# An antibody Fv against a Bacillota DUF6504 protein

A tryptophan on a β-strand is the landmark of this site on a DUF6504 domain-containing protein from Bacillota. A short loop follows it, and nearby strands contribute a mix of aromatic and arginine side chains. All structures and binding outcomes described here came from computation, not from experiment.

Target sequence, possibly one domain of the protein: MGLVDQPVQAWADAQGRPAAFLWRGVRRRVVEILDEWRELGRWWEGDPPEERYVYRVRTEDGGVYEIEYRRPAGRWFLYKVWD

Starting Fv: VH: EVKLHQSGAELVNPGASVKISCKAPGYLFGLFSTEWVKQRPGHGLEWIGEINPDSGETNYNEKFKDKATFTADTSSNTAYMQLSSLTSDDSAVYYCAKIDFHYWGQGTTVTVSS VL: DIELTQSPSSMYASLGERVTITCKASQDIGDFLNWFQQKPGKSPKTLIYHADILMDGVPSRFSGSGSGQDYSLIISSLEFEDMGIYYCLQLDDKPLTFGGGTKLELK

Structure prediction before any mutation:
């Protein structure tokens, strides 16, 4: 399990959930949404206000990832890789 | 179901400006950029650019950076595209889209006359 | 810019025929390709996203396939309501670009 917390290029399905993303030069197709939830950023630690739509996903190659859409930035991040 | 509602058809003079609106459901408006597309009669489609409605951040196709200006109004859940210095080449149908083009607006026809 | 080349530009087909429309990208786009249909005077309607996933409410006679640079839209058995123009769109890299369209007409 590895924390990444980096921006990634990702594409949404019809419900706005991650359908695919680019990680380490490889396009990873999401085949299952394992879990989803919302988090607020760490505003109590002085971070800017932020809302995160978090998805734990399984990809076609069997990988498990936490991908999130962050507002207001409007960007996708790869938060965690599960081994 | 997502419905995007655009403003009505415009007949305008050369050199004028026009502002097209695209209203999204409130739960959706702040999520994902609003995309803008041009379709000329009998021709293909061109991506004009996008706006993040939360931050106001824009990304323009270089071809349109001096033609189009995007704004957004969160209080009305509406994104706008203004087209300036209109010529006959700007006569087209303009669409908005959301969620990586899963949903399209109904289109706004702009006709530049005389 | 990524160029999308659709083939054919137009075609005639009979009811019940299998129709295949292709979209070739100038580079690998990693399945980040949508297909949409447009009828005269109407707005586009997305049929397929991420190369092969159907939008809800799209008839199962539509399917998508392909990878890398080569993609296809397939209508297994053509119906009257399937007449129109079909476009591909790549979402891999900006500027986003569209195919030139394929006009599908009844024979």
């Amino acid at each position: 399990m590895g924390l990444v917390d980096q921006p990634v290029q990702a594409w949404a399905d019809a419900q706005g959930r991650p359908a695919a993303f680019l990680w380490r030069g490889v396009r990873r197709r999401v085949v299952e949404i394992l879990d989803e939830w919302r988090e607020l950023g760490r505003w109590w630690e002085g971070d800017p206000p932020e809302e995160r739509y978090v998805y734990r996903v399984r990809t076609e190659d069997g990988g498990v990832y936490e991908i999130e859409y962050r507002r207001p930035a409007g960007r996708w991040f790869l938060y965690k890789v599960w081994d | 179901e997502v419905k995007l509602h655009q403003s009505g058809a415009e007949l305008v003079n050369p050199g004028a400006s026009v502002k097209i609106s695209c209203k999204a459901p409130g739960y959706l408006f702040g999520l994902f950029s609003t995309e803008w597309v041009k379709q000329r009669p009998g021709h293909g489609l061109e991506w004009i650019g996008e706006i993040n409605p939360d931050s106001g951040e824009t990304n323009y196709n270089e071809k349109f950076k001096d033609k189009a200006t995007f704004t957004a109004d969160t209080s009305s859940n509406t994104a706008y595209m203004q087209l300036s210095s209109l010529t006959s080449d700007d006569s087209a149908v303009y669409y908005c889209a959301k969620i990586d083009f899963h949903y399209w607006g109904q289109g706004t026809t702009v006709t530049v006359s005389s | 810019d990524i160029e999308l080349t659709q083939s054919p530009s137009s075609m005639y087909a009979s009811l019940g025929e299998r129709v295949t429309i292709t979209c070739k990208a100038s580079q690998d786009i990693g399945d980040f390709l949508n297909w949409f249909q447009q009828k005269p005077g109407k707005s586009p309607k997305t049929l397929i996203y991420h190369a092969d996933i159907l939008m809800d409410g799209v008839p199962s006679r539509f399917s998508g396939s392909g990878s890398g640079q080569d993609y296809s839209l397939i209508i297994s058995s053509l119906e009257f309501e399937d007449m129109g123009i079909y476009y591909c769109l790549q979402l891999d890299d900006k500027p986003l670009t569209f195919g030139g369209g394929t006009k599908l007409e009844l024979k």

Binder residues are marked HC (heavy chain) or LC (light chain), numbered sequentially along each chain; unmarked residues belong to the target. Each mutant was built on and compared with the reference, the best design up to that point.

## The flanks near R27 and R71

The first mutant combined HC N52Y, HC D100S and LC D92K. All three original residues made hydrogen bonds: HC N52 to the backbone of P72 and A73, HC D100 to that of A12, and LC D92 through its own backbone to Q9. The mutant was predicted to impair binding severely. It gave no reliable pose, and the blame could not be divided.

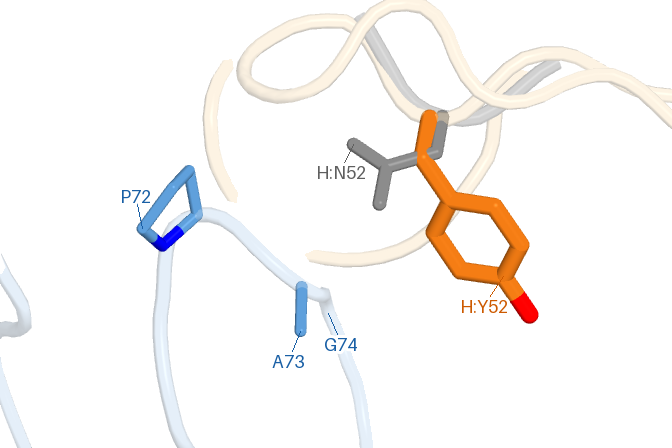
HC N52Y near P72, A73 and G74, with the old side chain gray, the new one orange and target residues blue. These views use one predicted model apiece and draw its polar contacts as dashes; the text counts only contacts that most of the models share.

LC D28E lengthened a CDR-L1 acid that only grazed R27. Predicted binding was essentially unchanged. The glutamate found no lasting contact, so extra reach apparently offered little here.

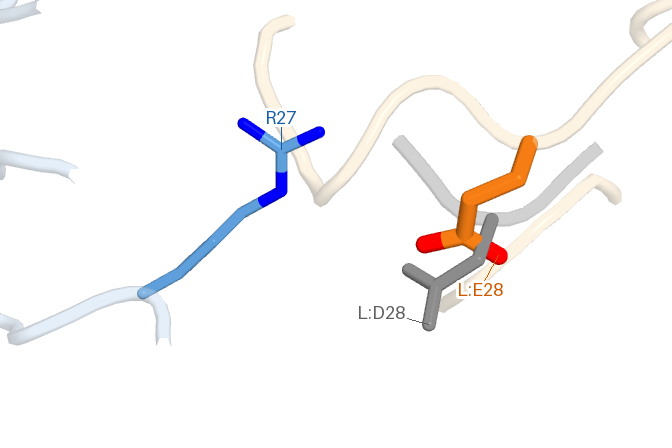
LC D28E beside R27.

HC G30W put an indole on CDR-H1, where glycine had hardly reached R71. It was predicted to improve binding and became the reference. The tryptophan lay against R71 and made a backbone hydrogen bond to Y69, while HC N52 gained a bond to the G74 backbone and HC D54 one to Y69. A flat ring suits an arginine side chain, and these gains probably outweighed the packing lost by HC L31 and HC F32.

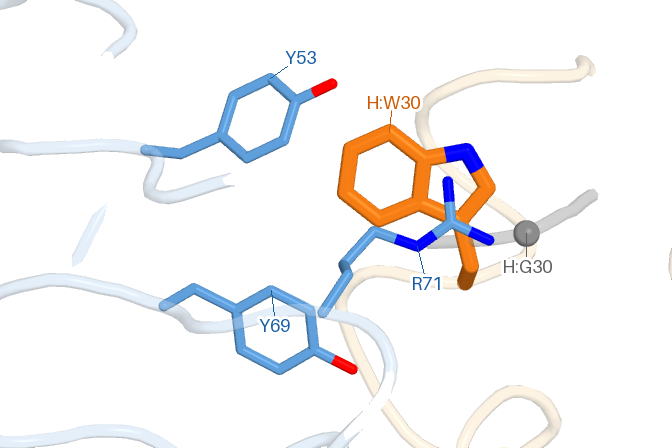
HC G30W with Y53, Y69 and R71.

## The loops facing G16 and R27

HC S55R, HC I99V and LC D92E came together. HC S55 had skimmed the P72–G74 turn, HC I99 rested on G16, and LC D92 now formed a salt bridge with R27. The calculation strongly disfavored the set. With no dependable pose, the cause stayed open.

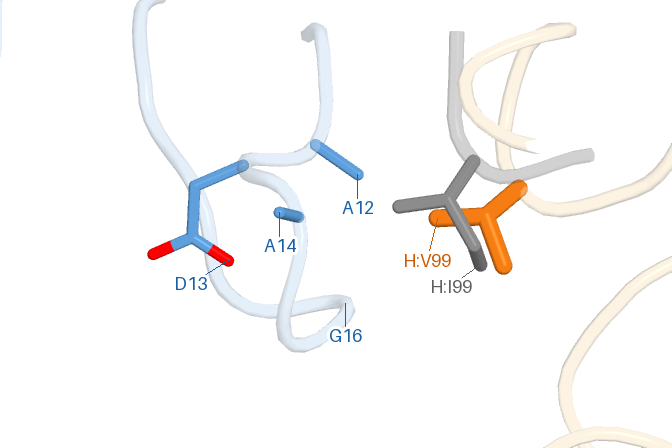
HC I99V with A12, D13, A14 and G16.

LC G30N replaced a glycine at the fringe of R27 and made a poorer predicted binder. The asparagine settled against L22, while HC W30 and HC D54 lost their hydrogen bonds to Y69 and HC N52 its bond to G74. A shift of the whole pose may have been the cost.

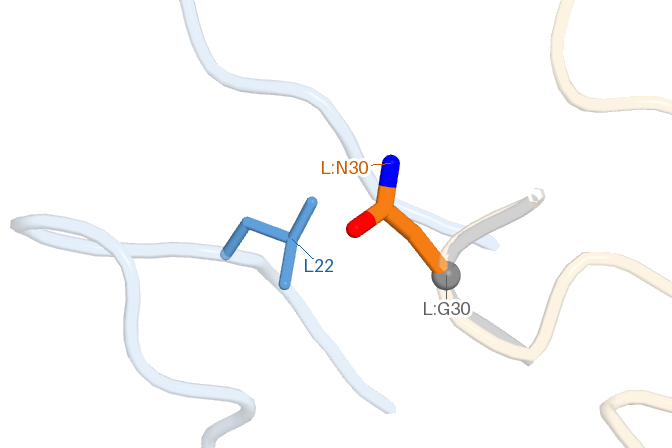
LC G30N near L22, with the old binder laid onto the new pose.

HC I99F enlarged the CDR-H3 residue lying on G16. Predicted binding fell sharply, and no trustworthy pose emerged. A rigid ring may not have fitted so close to the target's backbone.

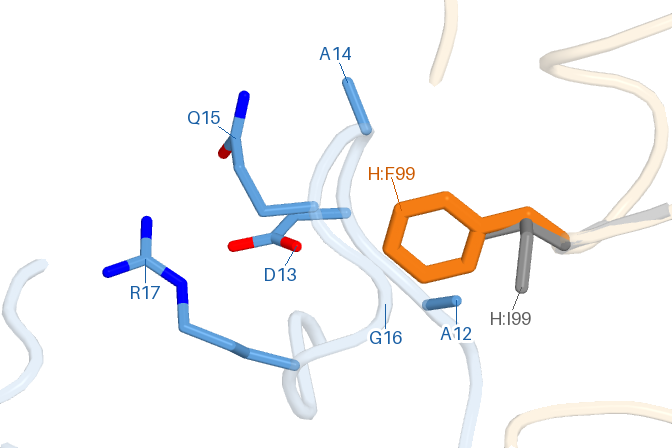
HC I99F beside the A12–R17 stretch, with the mutant laid onto the reference pose.

The next mutant carried HC F32G, HC Y103H and LC D31G. HC F32 had contacted W11, A12, G16 and W76, HC Y103 lay on A14 and bonded to its backbone, and LC D31 brushed R29. This was a better predicted binder, and all three substitutions entered the reference. HC G32 made a backbone hydrogen bond to Y69, HC H103 kept the A14 bond, and LC G31 had no stable contact. HC L31 gained packing against G16, although HC D54 lost its Y69 bond. Removing the phenyl ring perhaps let CDR-H1 sit closer, but no substitution was tested alone.

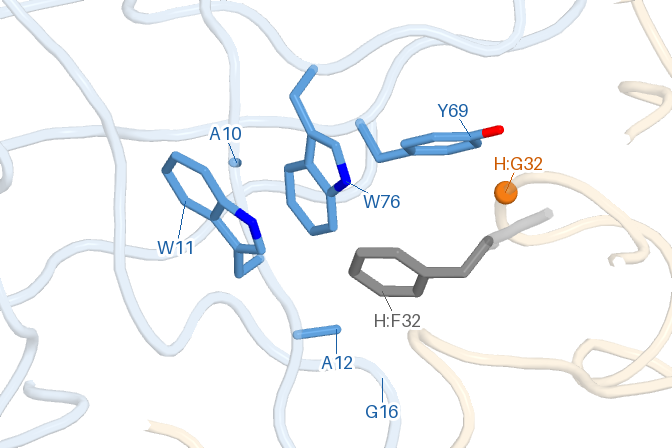
HC F32G with W11, A12, G16, Y69 and W76.

LC G30N was tried again on this background, where the glycine still only grazed R27. The calculation showed no real preference, and the reference stood. This time the residue made a backbone hydrogen bond to R27, suggesting that its effect depended on the surrounding loops.

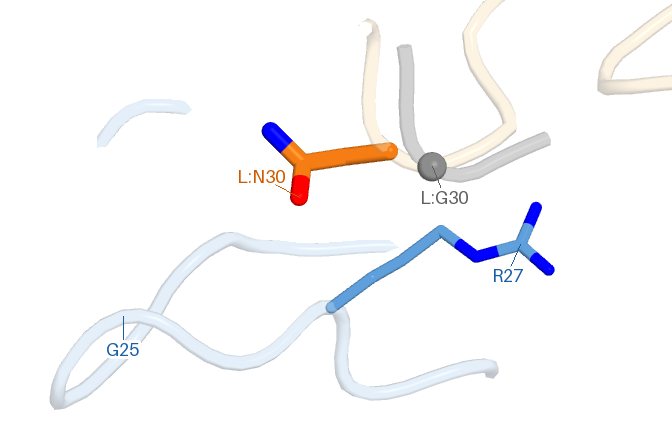
LC G30N with G25 and R27.

## HC contacts from W11 to the P72 turn

HC D54W, HC I99V and LC L91N altered three loops. HC D54 had formed a salt bridge with R71 and leaned on P72, HC I99 lightly met the loop around A14, and the LC L91 backbone bonded to W11. The result was a far poorer predicted binder with no credible pose. Losing the charge pair was one plausible cause.

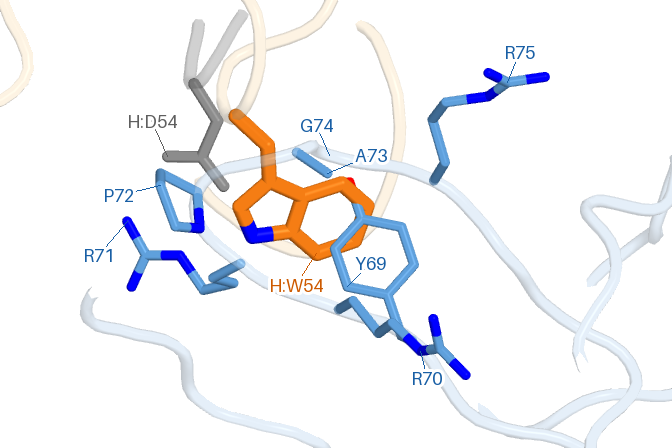
HC D54W beside Y69, R71 and P72, with the mutant laid onto the reference pose.

HC L31N made a polar residue of the leucine lying against G16 and Y69. The calculation disfavored it heavily. Asparagine kept contact with G16 and bonded to its backbone, but the Y69 packing and the HC G32 bond to Y69 disappeared. New contacts from HC D54 and HC I99 did not compensate, so leucine's nonpolar shape probably mattered.

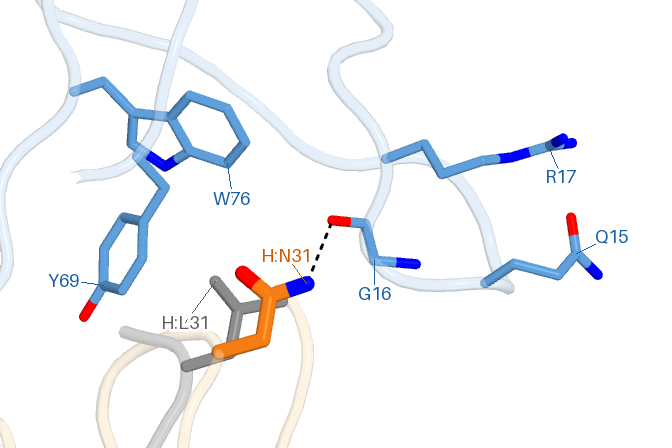
HC L31N with G16, Y69 and W76.

HC D54I, LC I53F and LC L91F replaced, respectively, the acid paired with R71, a marginal neighbor of R29 and the residue whose backbone bonded to W11. They were predicted to impair binding greatly. The pose was unresolved, leaving both the missing charge and the added rings as suspects.

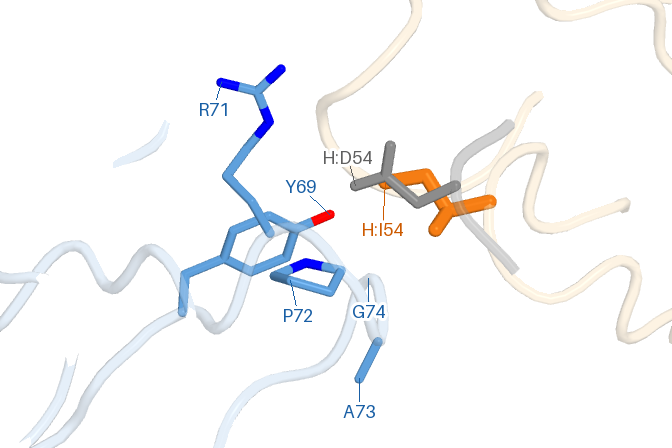
HC D54I with Y69, R71 and P72.

In HC D100N, LC G30F and LC I53Q, the aspartate had lain against W11 and bonded to the A12 backbone, while the LC residues had only skirted R27 and R29. This mutant was strongly disfavored by the calculation. HC N100 scarcely reached its partners, HC H102 lost its own A12 bond, and HC L31 left G16 and Y69. LC Q53 held no contact. LC F30 did meet R27 and HC E57 paired with R75, but these outer gains apparently could not offset a loosened center.

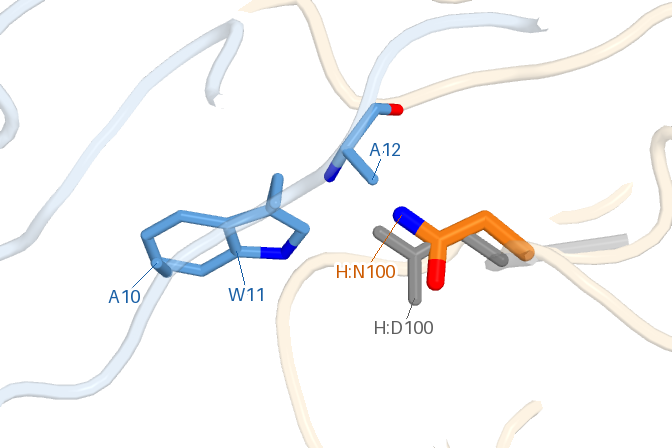
HC D100N with A10, W11 and A12.

HC L31W came with HC S55T and LC D92E. The leucine had touched G16 and Y69, the serine brushed P72 and A73, and the aspartate paired with R27. Predicted binding was much weaker. HC W31 added W76 to its contacts, HC T55 reached P72, and LC E92 bonded to Q9 instead of R27. HC W30 lost its Y69 packing, possibly crowded by the second indole, though the contacts did not clearly explain so large a drop.

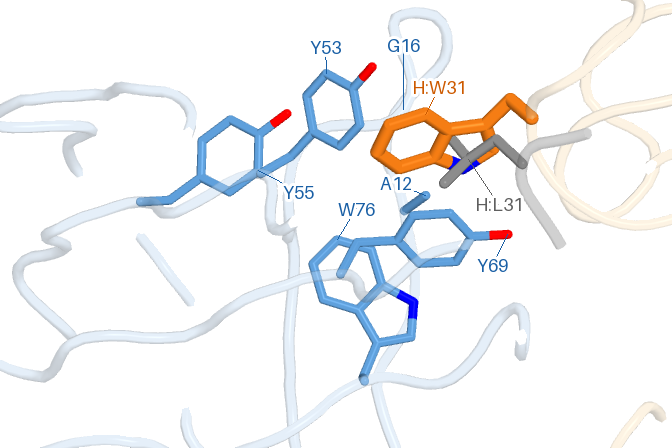
HC L31W with G16, Y53, Y69 and W76.

HC Y27W, HC N52L and HC D54K changed the residues that lay on Q15, bonded to the G74 backbone and paired with R71. Together they made a much poorer predicted binder, with no settled pose. Leucine's side chain cannot hydrogen-bond and lysine would be expected to repel R71, but neither effect was isolated.

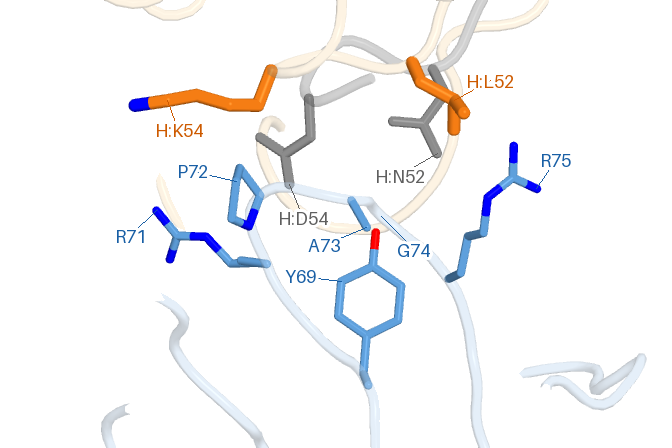
HC D54K and HC N52L with R71, P72, A73 and G74.

HC D100S, on its own, shortened the residue that touched W11 and bonded to A12. It was predicted to impair binding drastically, and no reliable pose was found. Serine and asparagine both lack the charge, so the carboxylate was probably what held the target's backbone here.

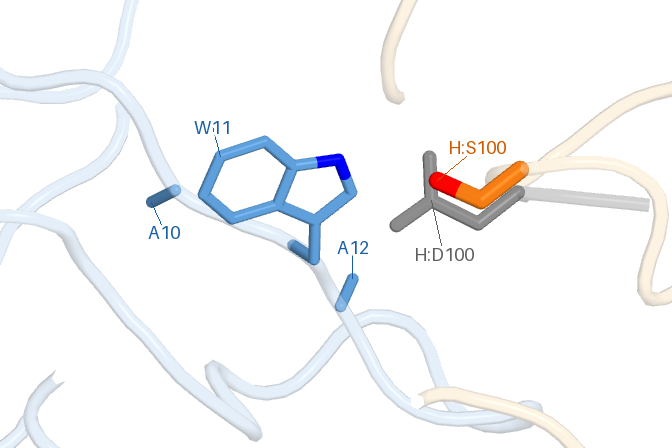
HC D100S with A10, W11 and A12.

## The LC face and the aromatic contacts

HC W30F, LC F32I and LC D92S shrank three side chains. HC W30 had covered Y53, Y69 and R71, LC F32 touched W11, A20 and R27, and LC D92 paired with R27. The calculation rated the mutant about level with the reference, which was kept. HC F30 retained only R71, and LC I32 retained W11 and R27. LC S92 hydrogen-bonded to Q9 and R27, while LC D93 took over the salt bridge, which may have balanced the lost packing.

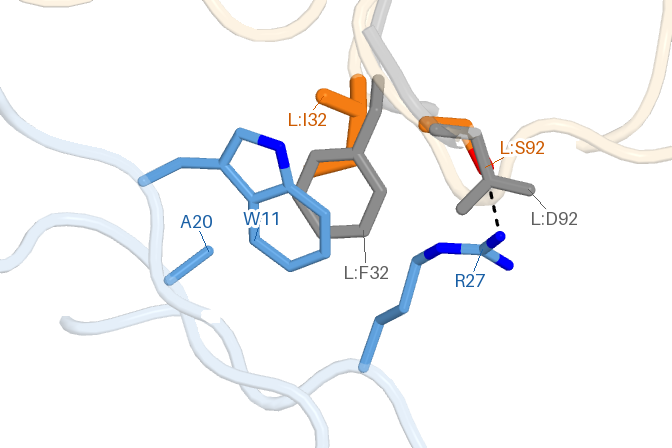
LC F32I and LC D92S with W11, A20 and R27.

LC Y49K replaced a framework tyrosine that rested on D13. The mutant was a far poorer predicted binder and lacked a convincing pose. Although lysine could in principle pair with D13, the ring's broad surface seems to have been worth more.

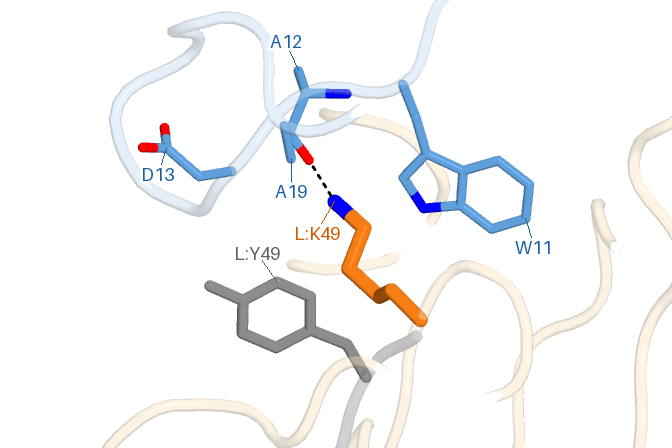
LC Y49K with W11, A12, D13 and A19.

LC G30N, LC M55E and LC D92S changed the glycine grazing R27, a methionine lying on A14 and the aspartate paired with R27. The calculation favored this mutant, and it became the reference. LC N30 and LC G31 both made backbone hydrogen bonds to R27, while LC E55 and LC S92 kept only faint contact with A14 and Q9. Main-chain bonding may have replaced the salt bridge, but LC G30N alone had been neutral on this background, so the credit went to the combination.

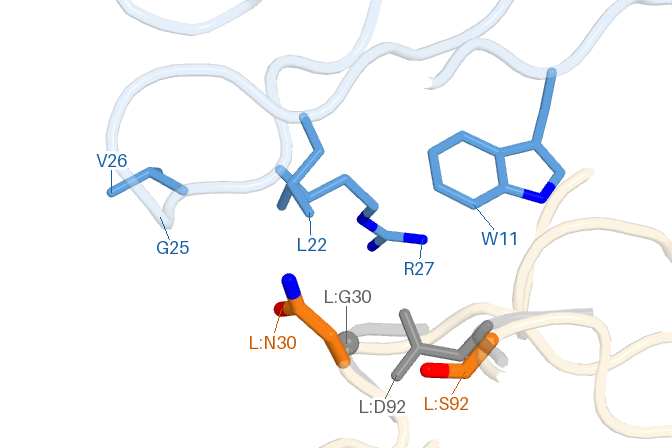
LC D92S and LC G30N with W11, L22 and R27.

## The whole interface

That last mutant was the best overall, a far better predicted binder than the start, with a confidently modelled interface. It carried HC G30W, HC F32G, HC Y103H, LC G30N, LC D31G, LC M55E and LC D92S.

Final Fv: VH: EVKLHQSGAELVNPGASVKISCKAPGYLFWLGSTEWVKQRPGHGLEWIGEINPDSGETNYNEKFKDKATFTADTSSNTAYMQLSSLTSDDSAVYYCAKIDFHHWGQGTTVTVSS VL: DIELTQSPSSMYASLGERVTITCKASQDINGFLNWFQQKPGKSPKTLIYHADILEDGVPSRFSGSGSGQDYSLIISSLEFEDMGIYYCLQLSDKPLTFGGGTKLELK

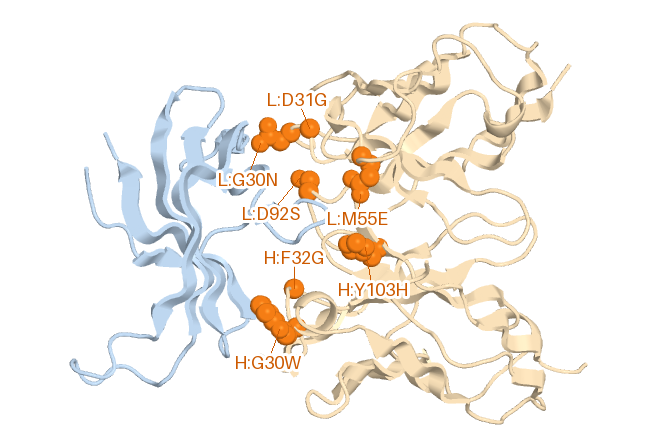
The final complex, with the target pale blue, the binder pale orange and side chains that differ from the start as orange spheres.

At the center, the predictions favored aspartate at HC 100 to hold the A12 backbone, leucine at HC 31 against G16 and Y69, and tyrosine at LC 49 against D13. Single substitutions at each were very costly, as was phenylalanine in place of HC I99. Histidines at HC 102 and HC 103 bonded to the backbone of A12 and A14, while LC F32, LC H50 and the LC L91 backbone surrounded W11.

Around Y69 and R71, the predictions favored a large aromatic at HC 30 and accommodated glycine at HC 32. Every mutant that changed HC N52 or the R71 partner HC D54 fared badly, though always alongside other substitutions. On the opposite flank, LC D52 paired with R29, and backbone bonds from CDR-L1 could serve R27 without the LC 92 salt bridge. The changes to avoid, on these predictions, were removing the HC acids, enlarging HC I99, making HC 31 polar and trading the LC 49 ring for lysine.